Target, a DUF86 domain-containing protein from Alphaproteobacteria: MPSSNPKQRYKDIIKSISDIYDDLSDMKFEDLLKDGKTFRSVVYSLQTISEAAVKLGYHAEEHASNVDWRSIRGFGNISRHDYGEVSPVIIWETVHNDLPILVTECQNIIEKLENSPNPDGSNPIKGKL

Starting design, a 63-residue minibinder: DDNRLIVFAWVESEEEMERVVREAIEKARKLWGEDAPLTVKVYKVSPEGKPGSLLPIIIKVNN

Modelled complex:
Amino acid sequence: MPSSNPKQRYKDIIKSISDIYDDLSDMKFEDLLKDGKTFRSVVYSLQTISEAAVKLGYHAEEHASNVDWRSIRGFGNISRHDYGEVSPVIIWETVHNDLPILVTECQNIIEKLENSPNPDGSNPIKGKL
Amino acid sequence: DDNRLIVFAWVESEEEMERVVREAIEKARKLWGEDAPLTVKVYKVSPEGKPGSLLPIIIKVNN
Repeated sequence: MPSSNPKQRYKDIIKSISDIYDDLSDMKFEDLLKDGKTFRSVVYSLQTISEAAVKLGYHAEEHASNVDWRSIRGFGNISRHDYGEVSPVIIWETVHNDLPILVTECQNIIEKLENSPNPDGSNPIKGKL
Repeated sequence: DDNRLIVFAWVESEEEMERVVREAIEKARKLWGEDAPLTVKVYKVSPEGKPGSLLPIIIKVNN
């Protein structure tokens, strides 16, 4: 179901990405393999991003069609039920290759919402109320 | 509050970094307001746009 406050959901994503970067800091991949505590913290933050994407619903595709929102939502489902299936290599690649794009798009969306007649991002559901 | 702006920048001088930081602060103020407490994080990237280290320059605004 779409969020009544899409702007806050994008802020939640930005915060979670910032937390991931803080957790990883100057760590090398080999260090992540040895640090289960940090690994679980990063996975938790990715789950939070996934949940925010679920709450955004179609608003996310409508505002950032170049982001694979379906894959983002799918990560949360897998990781919540089976931490053993979450690959450290995939996490590392996601953090370094995909999260920079995602955070940039979320910040662009917030900027557009601030410049619109409805700056808090709350809209009637597409099609009708 | 957790207002955050994340910037990725390729810079080769202190002057470029200073400009990037100034512009990032301006953008953050437009997004969250002149008086809001906020954190700006600037990450250096290669010319190809890949971060080598996730150690940011951190700027606290209105804290």

The site was a largely helical face of the target, with nonpolar surface around Y21, P100 and V103 bordered by charged residues such as K11, K15, D22 and E111. The binder's first strand lay across it, with I6 against target S18 and V103 and F8 against target Y21, P100 and V103. The binder's first helix met target K11 and E111, its second strand met target S18, Y21 and D22, and a loop reached target L24, S25 and D26. All structures and binding effects described here were computed, and none has been tested experimentally.

Each mutant was compared with the current lead, initially the starting design. Swaps always refer to binder residues.

The loop swap L55I was predicted to weaken binding. Leucine had rested against target S25 and D26, whereas the mutant could not be placed reliably on the target. Isoleucine is equally hydrophobic but branches next to the backbone, which may have suited this loop less well. The swap was dropped.

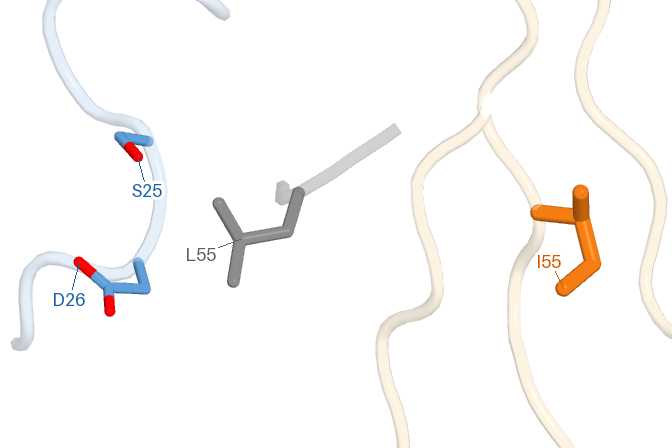
L55I near target S25 and D26, overlaid on the earlier pose, with the old side chain gray, the new one orange and target residues blue. Here and below, any dashes link polar atoms that lie close in one sampled model; the discussion ignores those that don't recur across predictions.

I6P with S53D was expected to reduce affinity, and neither was kept. Binder I6 had packed against target S18 and V103 and formed a backbone hydrogen bond to target Q107, while loop residue S53 only grazed target S25 and D26. The mutant's pose was uncertain. Proline lacks a backbone NH and fits poorly in strands, and an aspartate could repel target D26, so either swap might have been responsible.

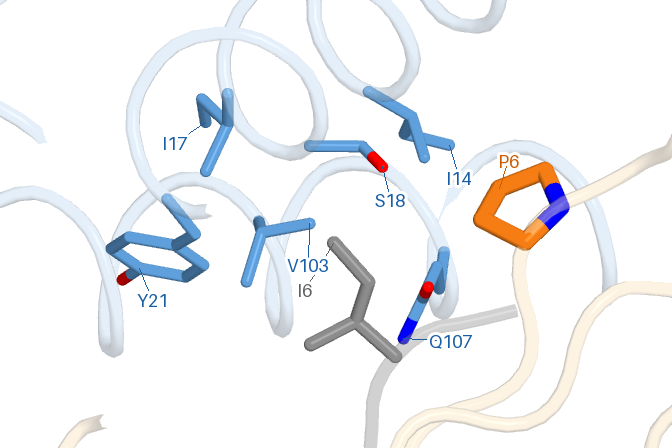
I6P overlaid on the earlier pose, with target I14, I17, S18, Y21, V103 and Q107.

K30R with P51L was predicted to boost binding, and this mutant became the current lead. In the binder's helix, K30 had made no persistent contact, but R30 formed a salt bridge with target E111. In the loop, P51 had only brushed target H96, whereas L51 packed against target Y21, H96 and P100. Binder R4 also gained packing on target S18, and L54 lost a backbone hydrogen bond to target S25. Both the charge pair and the added nonpolar contact were plausible benefits, but their contributions were not separated.

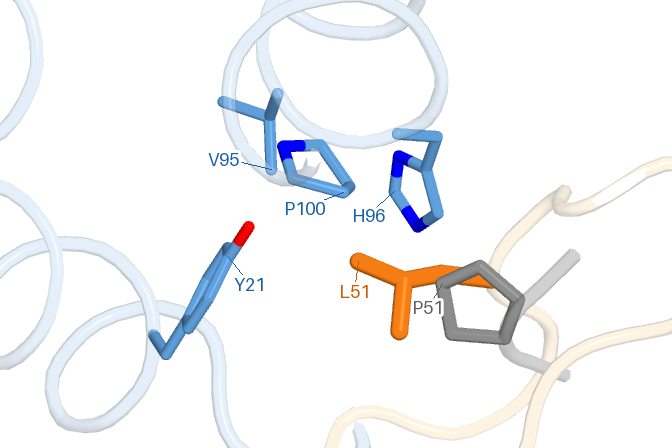
P51L with target Y21, V95, H96 and P100.

The helix swap L31F was inferior by the score and was discarded. Leucine had packed against target I110 and E111, and with phenylalanine no dependable pose emerged. A rigid aromatic ring may fit this spot against the target helix less well than leucine does.

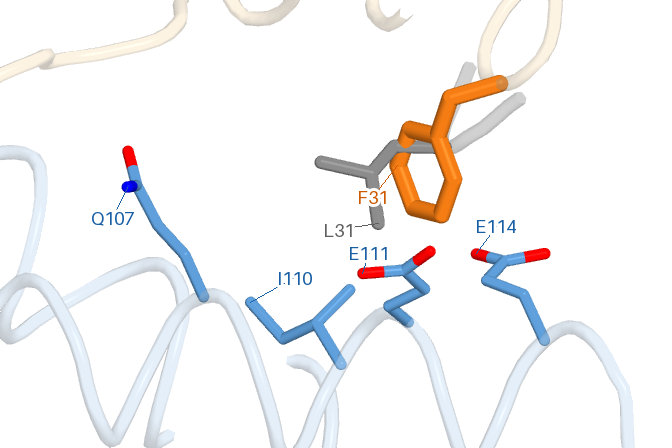
L31F with target Q107, I110, E111 and E114.

L55K left predicted binding essentially unchanged, so the current lead stood. Lysine made only glancing contact with target S25 and D26, where leucine had packed, and binder L54 regained its backbone hydrogen bond to target S25. Together with L55I, this suggested that position 55 did not need a hydrophobic side chain but might be sensitive to branching near the backbone.

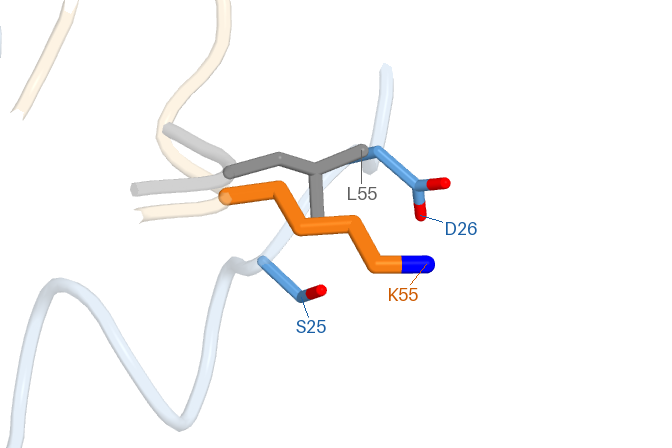
L55K with target S25 and D26.

The pair W10P and M17R was expected to enhance affinity and was carried forward. Neither loop position 10 nor helix position 17 touched the target consistently before or after, and the only change noted at the interface was that binder L51 lost its packing on target P100. The contacts therefore did not explain the gain. An effect on the binder's own fold was possible.

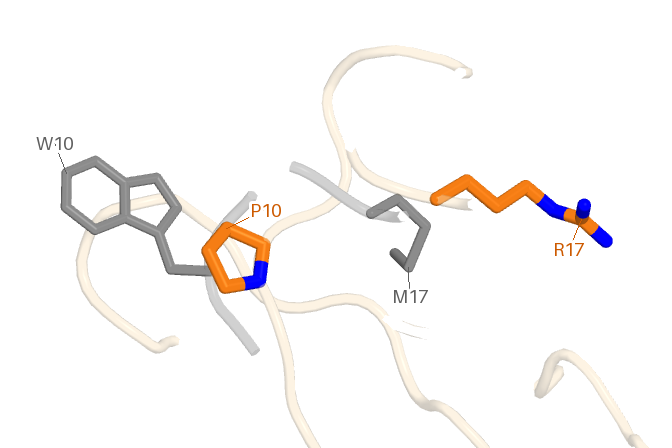
W10P and M17R, with no target residue close enough to be drawn.

L31I combined with Y43R was predicted to diminish binding sharply and was set aside. Binder L31 had lain against target I110 and E111, and Y43, on the second strand, against target Y21. The mutant had no well-defined pose. Isoleucine is less favorable in helices than leucine, and arginine replaced an aromatic contact with a flexible, charged chain, so both were credible causes.

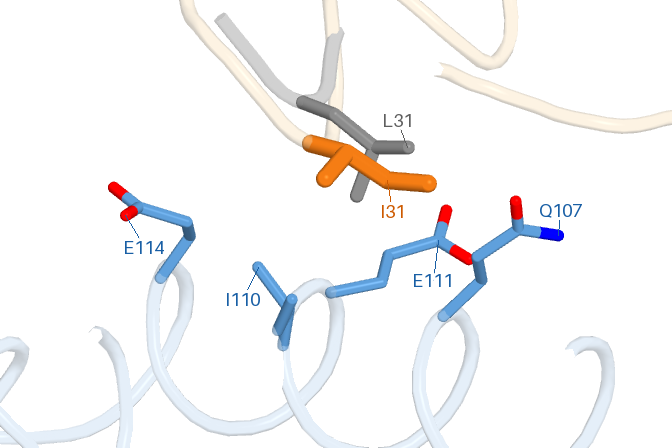
L31I with target Q107, I110, E111 and E114.

The strand swap L5N was far inferior by the score and was not retained. Leucine had packed against target Q107. Asparagine instead hydrogen-bonded to target K11, and the binder shifted on the site. Binder I6 and F8 picked up contact with target I14, and F8 also with target I17, while R4 lost its contacts with target I14 and S18. The new contacts evidently did not compensate, suggesting that the leucine helped hold the strand in position.

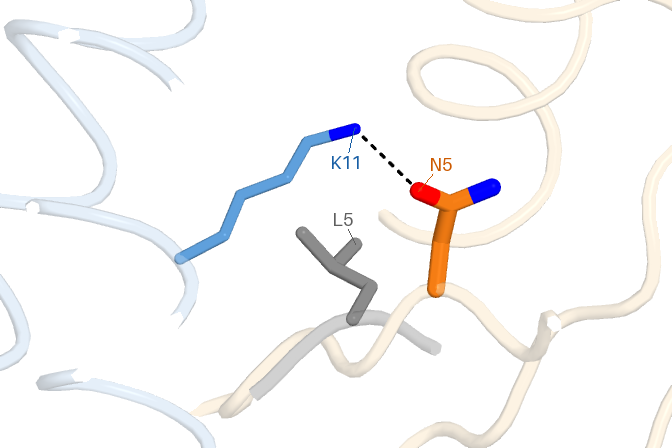
L5N with target K11, the old binder overlaid on the new pose.

Introducing I6E and R30E together was expected to reduce affinity greatly, and the current lead was kept. The mutant could not be positioned with confidence. Glutamate at position 6 put a charge where isoleucine had packed on target S18 and V103. At position 30, it replaced the salt-bridge partner of target E111 with a like charge. Burial of the first and repulsion of the second could each have contributed.

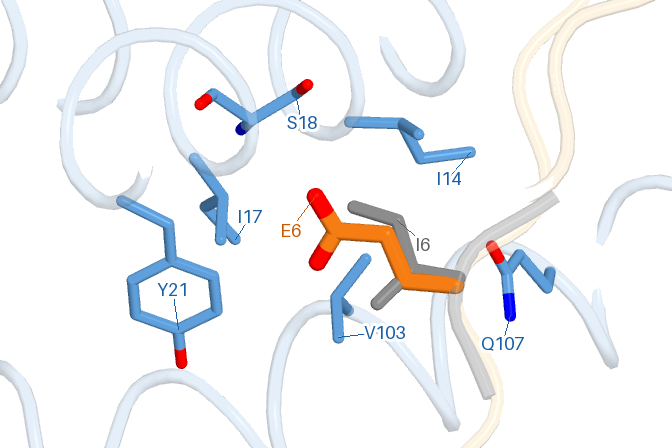
I6E overlaid on the earlier pose, with target I14, I17, S18, Y21, V103 and Q107.

I6L was predicted to strengthen binding and gave the new current lead. Leucine preserved the packing on target S18 and V103 and the backbone hydrogen bond to target Q107, and it also reached target Y21. Elsewhere, binder K27 gained a hydrogen bond to target N108, and L54 gained packing on target H96. Because the two isomers have the same size, the benefit probably came from shape, with leucine's more distant branch filling the space beside the target's tyrosine.

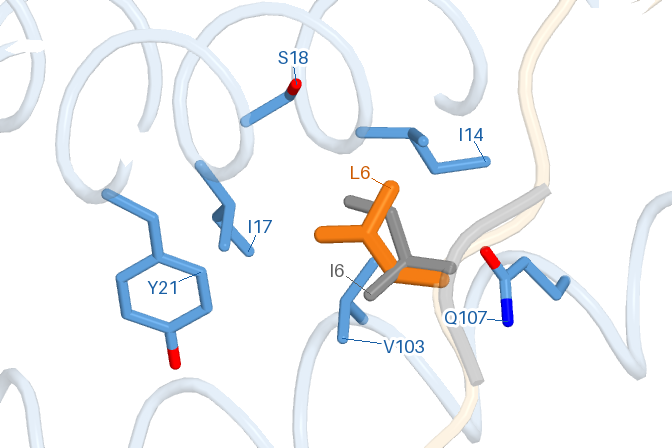
I6L with target I14, I17, S18, Y21, V103 and Q107.

D1W with R4W was predicted to weaken binding substantially, and both were dropped. The terminal binder residue D1 had made no lasting contact, and W1 packed against target K11. On the strand, R4 had packed against target I14, K15 and S18, but W4 retained only K15. Two bulky rings, and the loss of an acidic residue near the target's lysines, may have suited this edge poorly, although neither swap was tested alone.

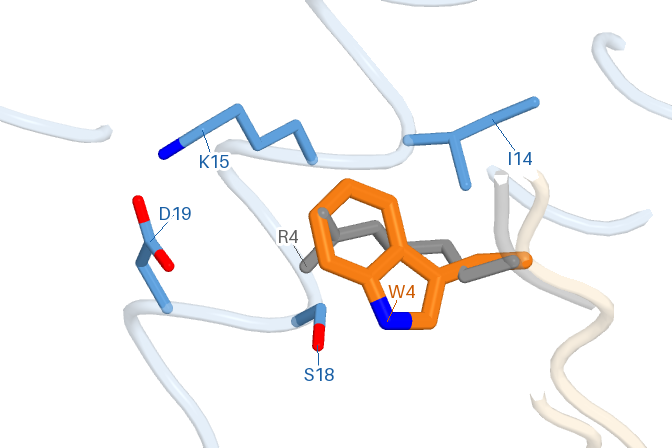
R4W with target I14, K15, S18 and D19.

R4D on its own was superior by the score and was adopted. Aspartate gave up the arginine's packing on target I14, K15 and S18 and formed a hydrogen bond with target S18. In the starting design, the arginine's positive charge had sat close to that of target K15. A short, acidic side chain probably matched this basic edge better, even without a direct salt bridge from position 4.

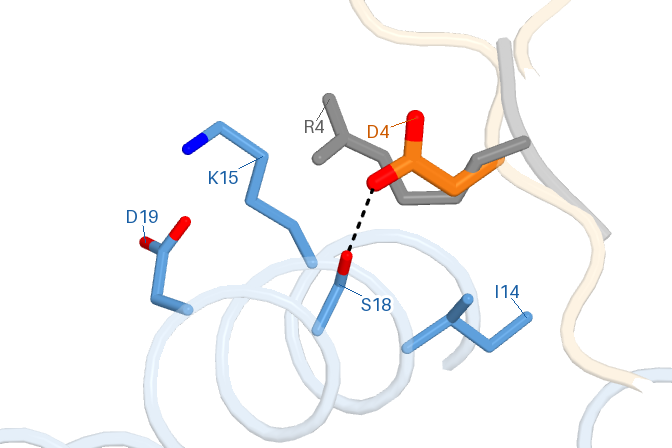
R4D with target I14, K15, S18 and D19.

L6A was expected to reduce affinity markedly and was rejected. In the current lead, leucine packed against target I17, S18, Y21 and V103. Alanine kept only the V103 contact and the backbone hydrogen bond to target Q107. Also lost were the hydrogen bond from binder D4 to target S18, the salt bridge from binder K27 to target E111, and the packing of binder L31 on target Q107. The leucine side chain thus appeared to seat the surrounding interface as well as fill its own pocket.

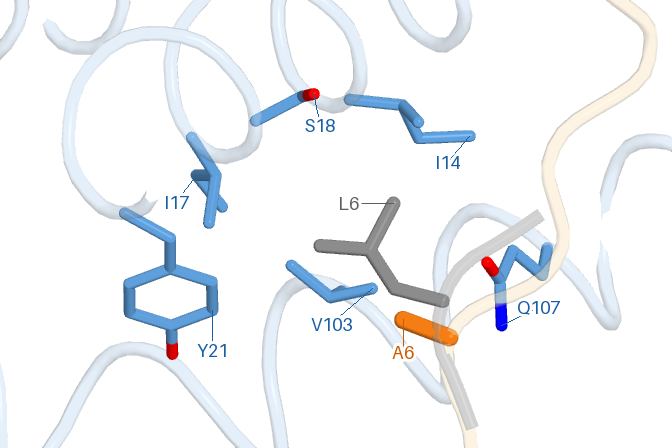
L6A with target I14, I17, S18, Y21, V103 and Q107.

L6T was likewise predicted to diminish binding severely and was not kept. No reliable pose was obtained. Threonine generally suits strands, but it is shorter than leucine and carries a hydroxyl, so it probably could not replace the nonpolar packing against target I17, Y21 and V103.

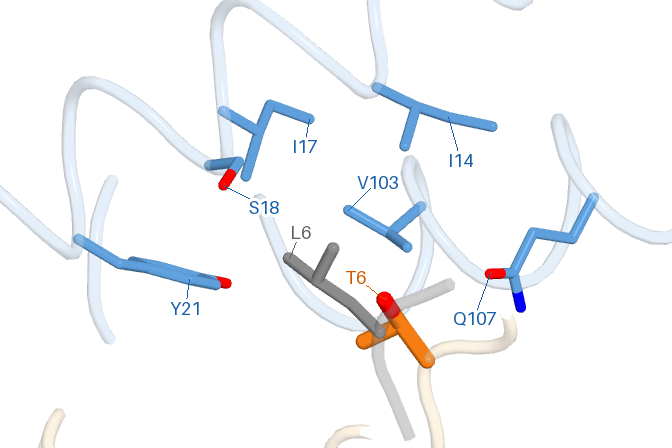
L6T with target I14, I17, S18, Y21, V103 and Q107.

The double swap L5A and L6A was far inferior by the score, leaving the current lead in place. It trimmed both the side chain that lay on target Q107 and the one between target I17, S18, Y21 and V103, and the mutant's placement was uncertain. Since L6A alone had already caused a large predicted loss, the cost of L5A could not be judged.

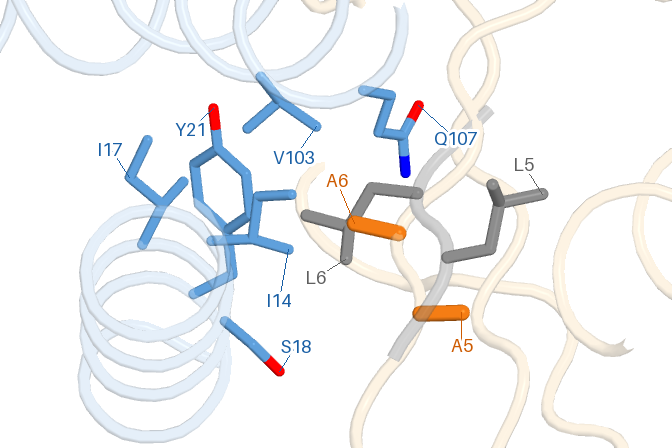
L6A and L5A with target I14, I17, S18, Y21, V103 and Q107.

Pairing L6N with W32E was predicted to weaken binding greatly, and the pair was discarded. The modeled complex was too uncertain to assign contacts. Asparagine brought a polar amide to the largely nonpolar pocket of position 6, while glutamate removed the helix tryptophan that had packed against target K11 and I110. Loss of hydrophobic contact at either position could account for the result.

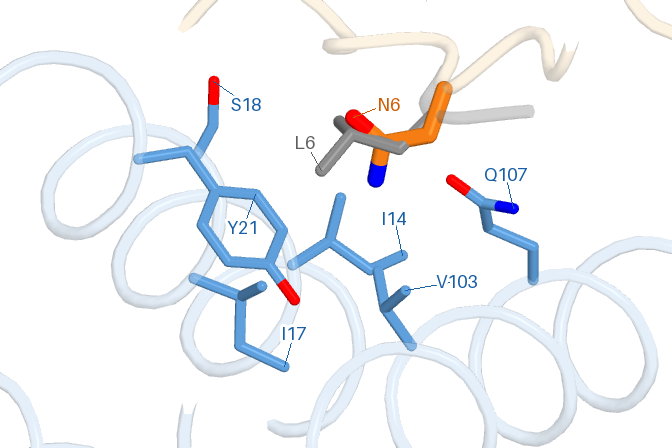
L6N overlaid on the earlier pose, with target I14, I17, S18, Y21, V103 and Q107.

L31F with L54W was expected to reduce affinity considerably and was not adopted. Binder F31 touched target Q107, I110 and E111, just as leucine had. In the loop, W54 kept the leucine's contacts with target Y21, L24 and H96 and added target S25, W92 and V95. This wider contact did not explain the loss. L31F had been unfavorable alone in an earlier background and was a reasonable suspect, but a cost from the tryptophan could not be excluded.

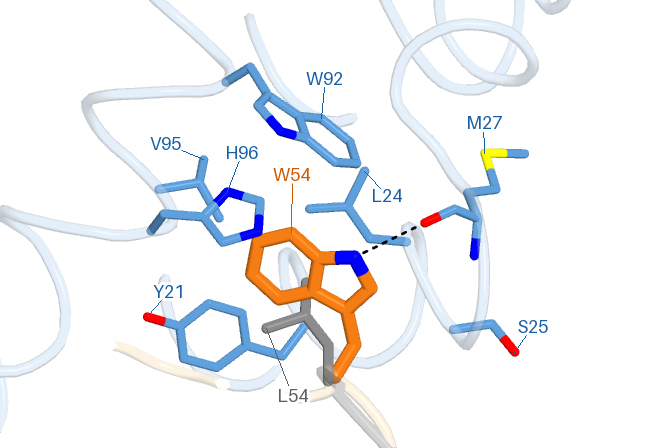
L54W with target Y21, L24, S25, M27, W92, V95 and H96.

L54F had no appreciable effect on expected affinity, and leucine was retained. Like tryptophan, phenylalanine extended the contact from target Y21, L24 and H96 to target S25, W92 and V95. The position apparently had room for a ring, but touching more of the target brought no predicted benefit.

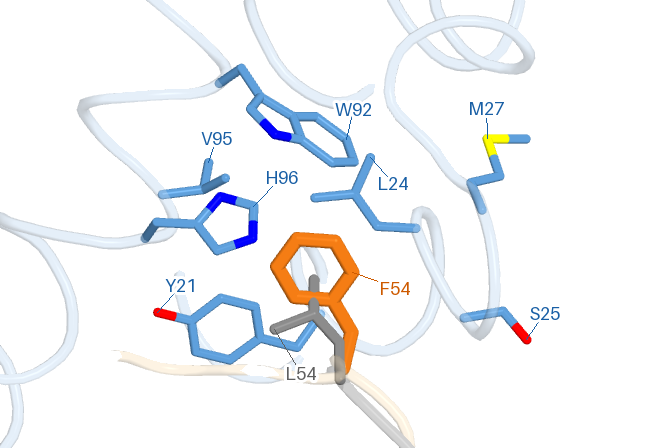
L54F with target Y21, L24, S25, M27, W92, V95 and H96.

The best design overall carried R4D, I6L, W10P, M17R, K30R and P51L. It had a confidently modeled interface and was predicted to bind far more strongly than the starting design.

Final design: DDNDLLVFAPVESEEERERVVREAIEKARRLWGEDAPLTVKVYKVSPEGKLGSLLPIIIKVNN

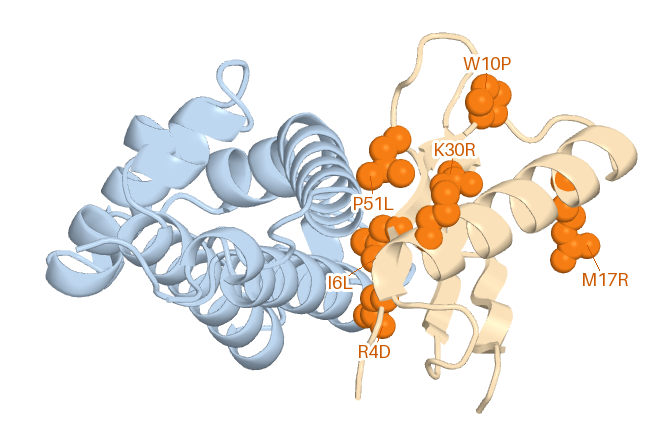
The whole final complex, with the target pale blue, the binder pale orange and side chains that differ from the start as orange spheres.

For this target, the predictions favored a hydrophobic strand at the center of the site. Binder position 6 was best served by leucine, which packed against target I17, S18, Y21 and V103 while its backbone bonded to target Q107. Binder L5 lay on target Q107, and F8, never varied, covered target Y21, P100 and V103. Binder Y43, L51 and L54 surrounded target Y21, and L31 and W32 covered target I110, although Y43, L51 and W32 were changed only alongside other swaps.

At the edges, the favored design matched the target's charges and polar groups. Binder D2, N3 and D4 met target K15, K11 and S18, respectively. Basic binder residues faced the acidic ones, with K27 and R30 paired to target E111 and K41 to target D22.

The predictions argued against small or polar side chains at binder position 6, asparagine at 5, a positive charge at 4, phenylalanine at 31 and isoleucine at 55. Enlarging position 54 offered no predicted gain, so side chains that matched the local shape and charge were favored over those that merely added contact.